# Substitutions in a minibinder against Wag31

The target is the cell wall synthesis protein Wag31 from Actinomycetes.

Target sequence: MRDGRDGARGFGGGLTADDIRDVAFGKPPLGRSGYAQDAVDAFLDRIEGEFRSGRFTLTAADIREIAFARPRFGRRGYNEEEVDAFLDLIETEIRRRGGR

Starting minibinder: MRKRKILTEEDLEKNKKIFKKLMKKMGKNADEVLKEAKKIVDEKRKKEGLTPKQYFVELYYTYPELAGLEGNPEARKDFLRLALAAYRKAKEQ

Structure prediction before any mutation:
């Protein structure tokens, strides 16, 4: 008998749509290009919309498997470590809300 | 599509000062709450063996609970940005 009670930790202060809207990232370290800003921003805009509506088409697995383009030659994007860490927060929050 | 600005180190220092002031208004010392949160997550790491990202996620959910950030959207915004930057900086060392 499995149900959605795995999130029994009563957490009302998890990651929110406003957190996704307001997040910001640093630059990559020397020698790395990072993730393309437009690719990351587009994905986060989609996630923000799903958090606001409460209707999720993306799953935790989709978050885990997302890949971002590199910036165009000579440009620098968002710090990869910070984006990856934030995606882990998103993945965790989707699971906490009973998503699959 | 909204374009986010890239945070500078100057932005982060300003955010840190603002965050500490907001915590103080809530009757909390930001550094003491961090120490308490790390103690809790360190015990979980000893029991379960957390990767650095897993440690970060646990800390991210533990700190706001101890600090009572759910009622303070501005503190939450500053906290998230500071937490991601702190994770990045720990990886760079």
């Amino acid at each position: 008998m499995r149900d959605g009670r795995d999130g029994a930790r009563g957490f009302g202060g998890g990651l929110t749509a406003d957190d996704i809207r307001d997040v910001a990232f640093g630059k990559p370290p020397l020698g790395r290009s990072g993730y393309a800003q437009d690719a990351v921003d587009a994905f986060l805009d989609r996630i923000e919309g799903e958090f606001r509506s409460g209707r999720f088409t993306l799953t935790a697995a989709d978050i885990r498997e997302i890949a971002f383009a590199r910036p165009r030659f000579g440009r620098r994007g968002y710090n990869e470590e910070e984006v990856d860490a934030f995606l882990d927060l998103i993945e965790t929050e989707i699971r906490r809300r009973g998503g699959r | 599509m909204r374009k986010r600005k890239i945070l500078t180190e100057e932005d982060l220092e300003k955010n840190k000062k603002i965050f500490k002031k907001l915590m103080k208004k809530m009757g909390k010392n930001a550094d003491e709450v961090l120490k308490e949160a790390k103690k809790i997550v360190d015990e979980k790491r000893k029991k379960e063996g957390l990767t650095p990202k897993q440690y970060f996620v646990e800390l991210y959910y533990t700190y706001p609970e101890l600090a009572g950030l759910e009622g303070n959207p501005e503190a939450r915004k500053d906290f998230l940005r500071l937490a991601l930057a702190a994770y990045r900086k720990a990886k760079e060392q």

All structures and binding effects described here come from computational prediction, and none has been measured.

## The N-terminal loop and the helical face

The first mutant, M1R+R4Y+E70D+R81P, comes out behind in the prediction against the starting design, which serves as the initial reference. Binder R4 originally forms a salt bridge with target D41 and hydrogen bonds to the target backbone at I20 and V23, whereas tyrosine only grazes target Y78. Binder position 1 loses its packing, and position 70 stays peripheral. Proline removes the hydrogen bond from binder R81 to target D22 and may distort helix 4, but no single substitution can be blamed.

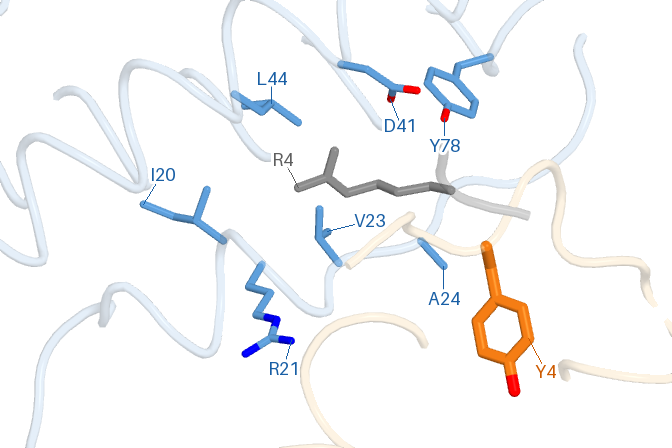
R4Y near target I20, V23, D41 and Y78, with the old side chain gray, the new one orange and target residues blue. In every panel, a dashed line is a polar contact in that particular model; the discussion ignores those that don't recur across predictions.

Y60F+Y61R+R76K+Y87R is far less likely to bind, by the model. In the reference, binder Y60 rests against target L15 and L89, binder Y61 hydrogen-bonds to target E93, binder R76 pairs with target D19, and binder Y87 covers target A85. The mutant cannot be placed reliably, so its contacts are unknown. Exchanging two aromatic rings for charged side chains plausibly disrupts packing.

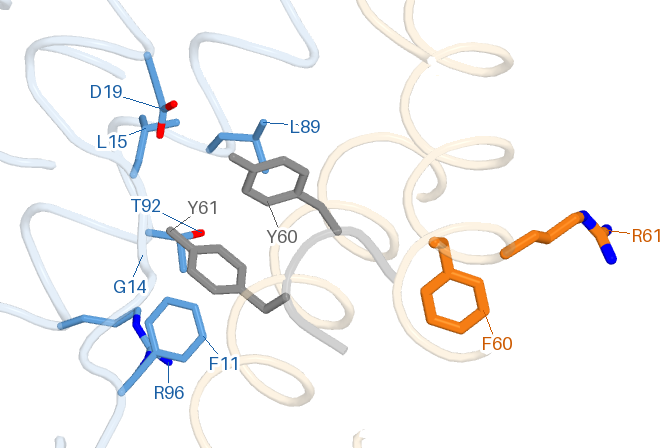
Y61R and Y60F superimposed on the reference pose, near target L15, D19, L89, T92 and R96.

R2V comes out behind in the prediction. Binder R2 lies against target R21 and hydrogen-bonds through its backbone to target D45, while the mutant has no dependable pose. Valine, being short and branched, may suit this loop conformation less well.

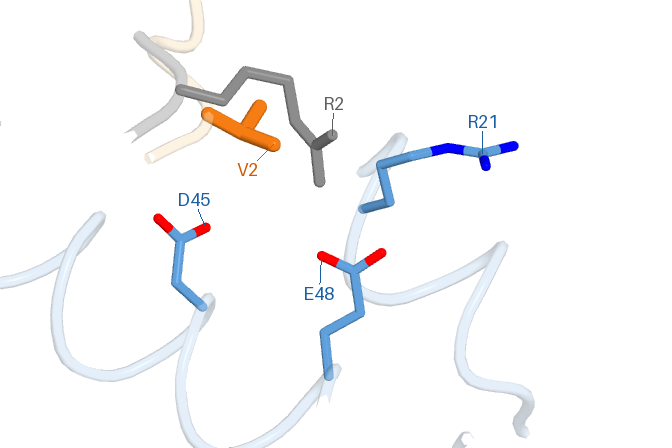
R2V beside target R21, D45 and E48.

## In and around the hydrophobic contacts

With A83L, the binder is far more likely to bind, by the model, and this mutant becomes the reference. Neither alanine nor leucine keeps a contact with the target, although binder Y60 gains a hydrogen bond to target D19. The larger side chain may improve packing within the binder and so steady its binding face.

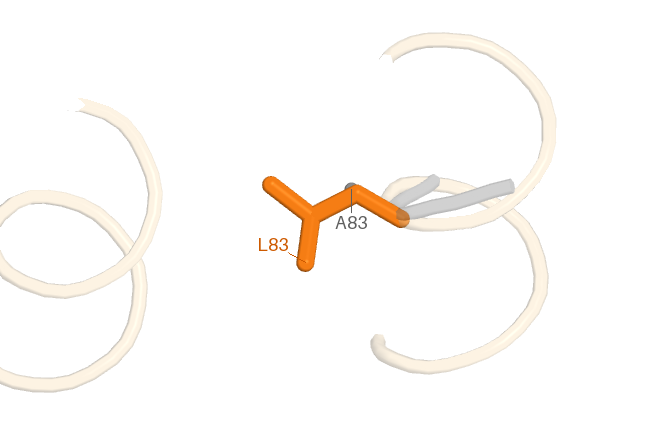
A83L in binder helix 4, with no target residue close enough to draw.

F56H falls far behind the new reference in the prediction. Binder F56 sits against target A85 and L89. Histidine keeps the A85 contact, adds a hydrogen bond to that residue's backbone and touches target D88, but leaves L89. This suggests that hydrophobic coverage is worth more here than an added polar bond.

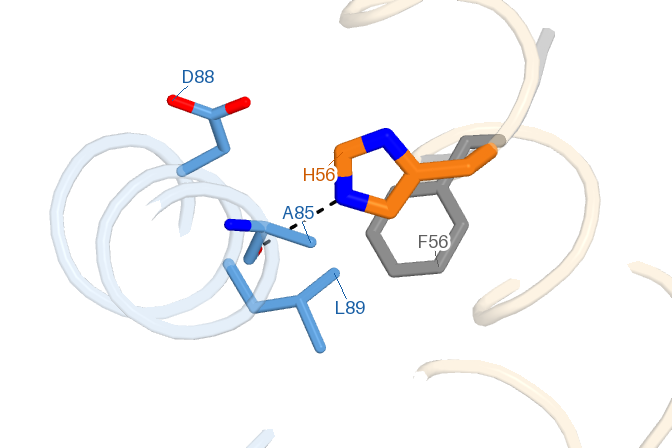
F56H beside target A85, D88 and L89.

By the model, L84R makes binding far less likely. Binder L84 nestles among target F25, E82, A85 and F86, and the arginine mutant has no reliable placement. Even with a glutamate nearby, this largely nonpolar site probably cannot accommodate a long, charged side chain.

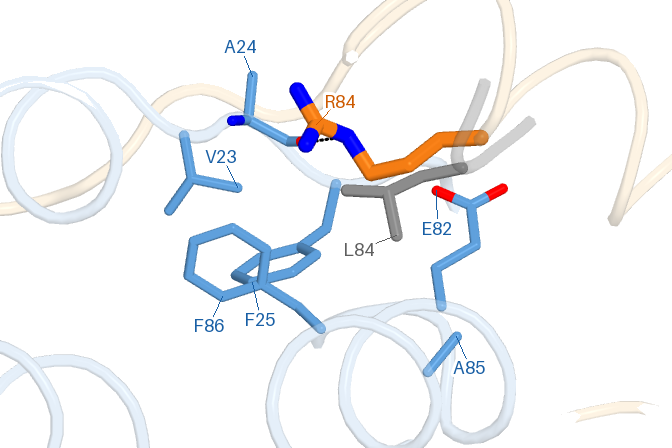
L84R among target F25, E82, A85 and F86.

The prediction puts L7K behind the reference. Both residues touch target A24 and form a main-chain hydrogen bond with target F25, but only leucine also packs against that phenylalanine. The loop thus appears to benefit from a nonpolar side chain in addition to backbone pairing.

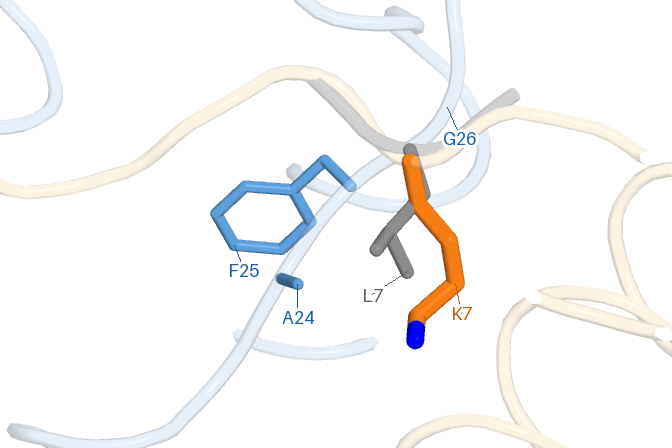
L7K alongside target A24, F25 and G26.

A85R, in binder helix 4, comes out far behind in the prediction. Alanine and arginine alike only brush target E82, so the contacts do not explain the loss.

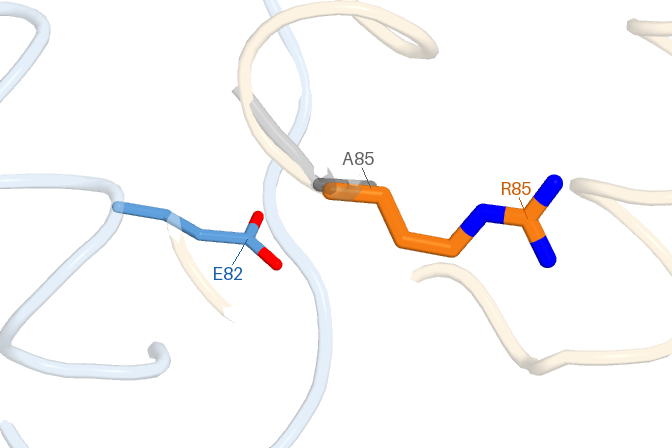
Binder substitution A85R near target E82.

R4V+K5F+K53N+L80F is much less likely to bind, by the model. In the reference, binder R4 and K53 form salt bridges with target D41 and D88 respectively, binder L80 meets target V23 and F86, and binder K5 scarcely reaches the target. The mutant's pose is too uncertain to assign contacts, and the four effects cannot be separated.

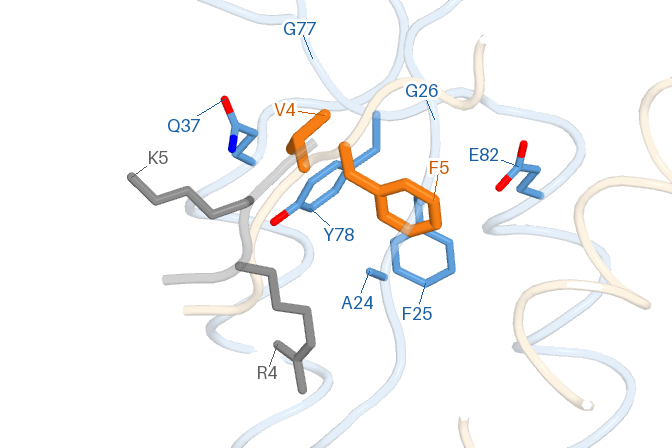
R4V and K5F superimposed on the reference pose, near target A24, F25, Q37 and Y78.

## Helix 1, away from the contact surface

I18E comes out ahead in the prediction and joins A83L in the reference. Neither residue has a persistent target contact, so the interface offers no direct explanation. Glutamate might stabilize the binder's lysine-rich helix 1 through favorable charge interactions.

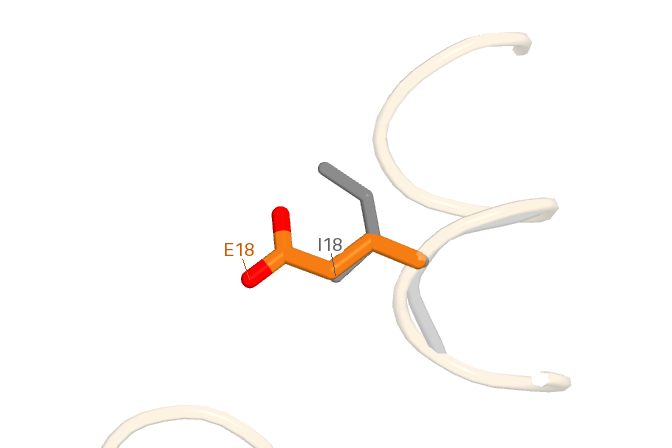
I18E in binder helix 1, with no target residue close enough to draw.

K25E is about as likely to bind as the reference, by the model, and is not kept. This position also stays clear of the target before and after substitution. Adding negative charge to helix 1 therefore does not seem to help in itself.

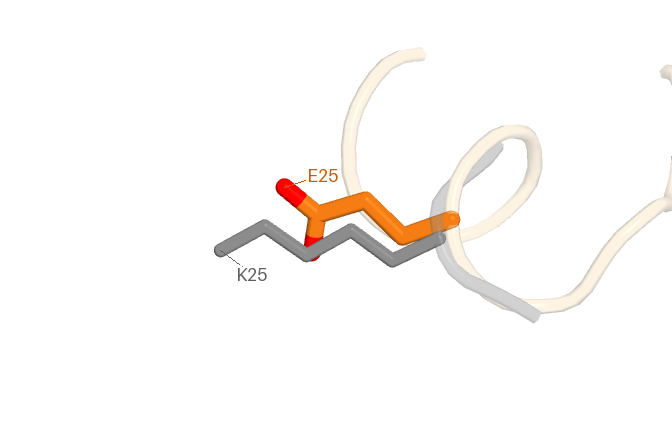
K25E in binder helix 1, with no target residue within drawing range.

## Helix 4 and its neighbors

L80Y lands far behind in the prediction. Leucine contacts target V23 and F86, whereas tyrosine lies against target D19 instead. Binder Y60 also loses its hydrogen bond to D19, and binder Y87 its contact with target E81. The hydroxyl-bearing ring is probably too large for the leucine's site and disturbs its surroundings.

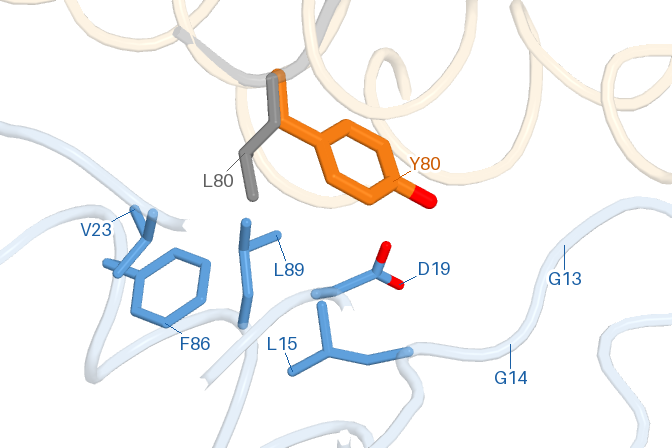
L80Y among target L15, D19, V23 and F86.

N15D+A75L+D78L+K91R is more likely to bind, by the model, and all four substitutions pass into the reference. Binder K91 already touches target E81, and arginine adds a salt bridge there. The other three positions make no lasting target contact in either form. Elsewhere, binder K53 gains a contact with target A85 as binder L84 loses one, and binder R81 loosens its hold on target D22 and A24. The new salt bridge may contribute, but so may changes within the binder.

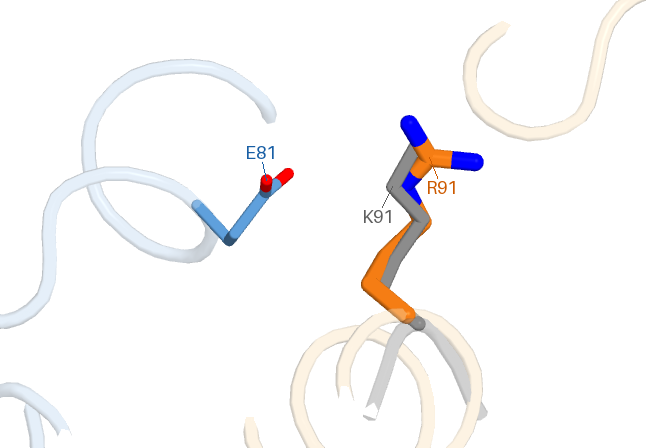
K91R beside target E81.

In the prediction, L7T+K77G+R81H+Y87N comes out far behind. Threonine preserves the backbone bond to target F25 but gives up leucine's packing on target A24 and F25. Glycine loses the contact with target D22, and asparagine only skims target A85, where tyrosine covers both E81 and A85. Binder position 81 is marginal either way. Despite small gains nearby, the bond from binder Y60 to target D19 also disappears. Accumulated loss of packing is a plausible cause, perhaps compounded by glycine weakening the helix.

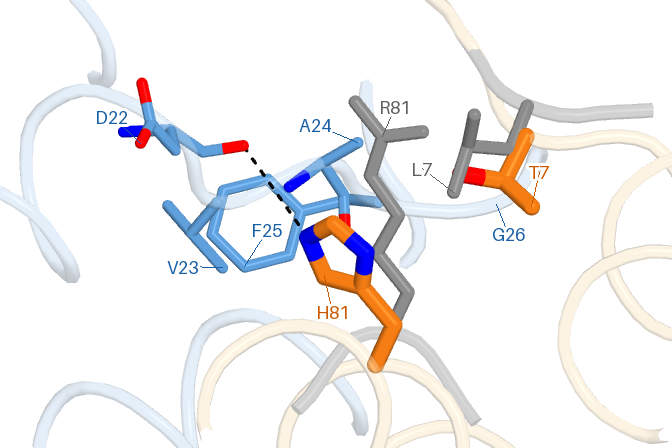
L7T and R81H near target D22, A24 and F25.

## The charged edges of the interface

R4D+I6L+R81L+R88Y is far less likely to bind, by the model. Aspartate retains only glancing contacts and brings a like charge near target D41. Binder L6 keeps target K27 and Y78 but loses isoleucine's contacts with target G26, Q37 and G77. Binder L81 gains packing on target V23 and A24, while binder Y88 touches target E82 without arginine's salt bridge. The bridge from binder K53 to target D88 also goes. Poorer charge complementarity may contribute, although no substitution is isolated.

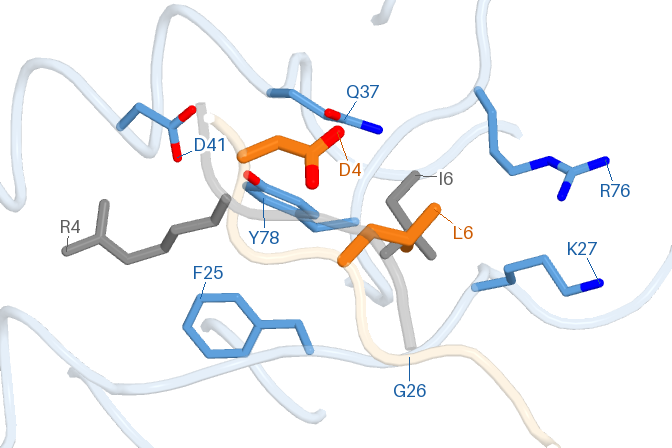
I6L and R4D near target K27, Q37, D41 and Y78.

K53Q comes out about level in the prediction, and the reference keeps lysine. Glutamine gives up the salt bridge with target D88 and the contact with target A85, which binder L84 now touches again. The bridge seems to add little, as is common for ion pairs exposed to water.

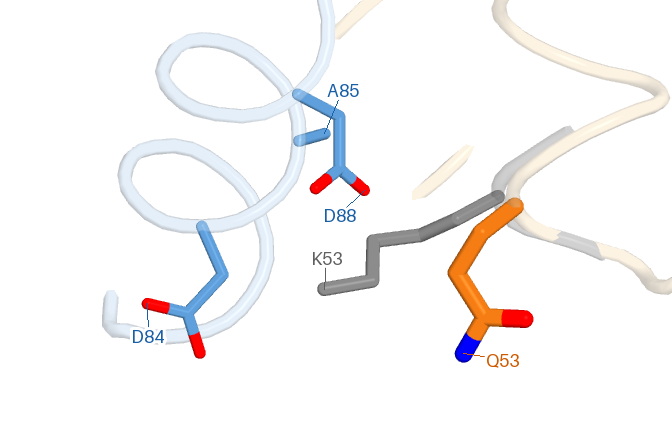
K53Q beside target D84, A85 and D88.

R4Q leaves the likelihood of binding about unchanged, by the model, and is not carried forward. Glutamine merely rests on target A24, abandoning arginine's hydrogen bonds and its salt bridge with target D41. However, binder R2 now bonds to the backbone of target V23 and packs against V23 and D41. The nearby arginine may compensate, which cautions against blaming position 4 alone for the earlier combined losses.

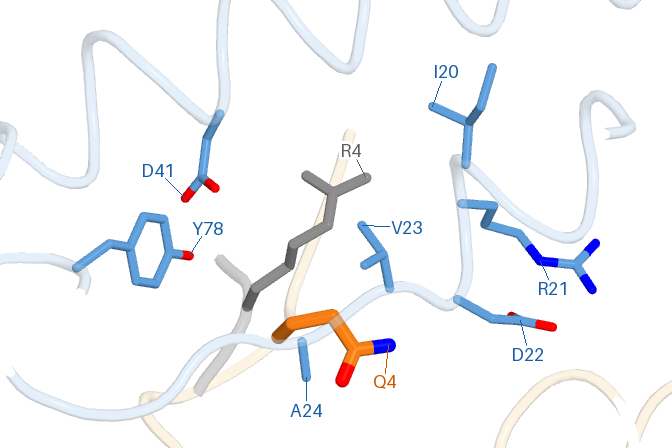
R4Q near target I20, V23, A24, D41 and Y78.

## What Wag31 asks of a binder

The best design carries N15D+I18E+A75L+D78L+A83L+K91R. It comes out far ahead of the starting design in the prediction, and its interface is modelled with confidence.

Final sequence: MRKRKILTEEDLEKDKKEFKKLMKKMGKNADEVLKEAKKIVDEKRKKEGLTPKQYFVELYYTYPELAGLEGNPELRKLFLRLLLAAYRKAREQ

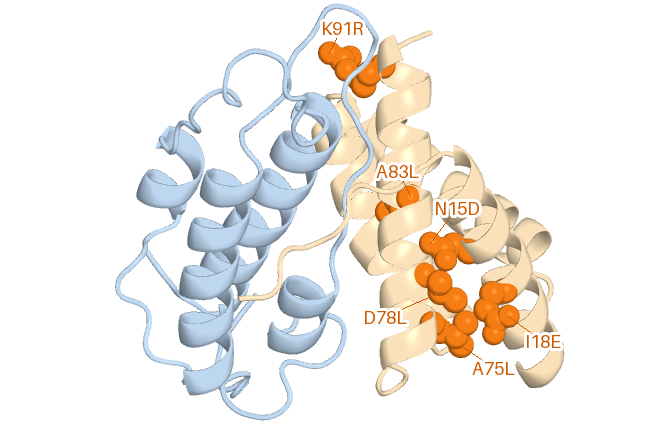
The whole final complex, with the target pale blue, the binder pale orange and side chains that differ from the start as orange spheres.

The predictions favor a closely fitted hydrophobic center: binder F56 against target A85 and L89, binder L80 against target V23 and F86, and binder L84 against target F25 and F86. In the loop, they favor a nonpolar side chain at binder position 7, alongside the backbone pairing with target F25. Single substitutions support each of these choices. Binder I6 and the tyrosines at 60, 61 and 87 extend the packing, although they are changed only in combination.

Around this center, the favored design sets binder R4, R76, R88 and R91 against target D41, D19, E82 and E81 respectively. Not every salt bridge appears necessary, since glutamine is tolerated at binder position 4 or 53, while arginine is preferred to valine at position 2. Away from the target, the predictions favor binder L83 and E18, possibly because they support the fold.

The changes to avoid, by the model, are a polar ring at binder position 56, a bulky tyrosine at 80, a positive charge at 7 or 84, and arginine in place of the small alanine at 85.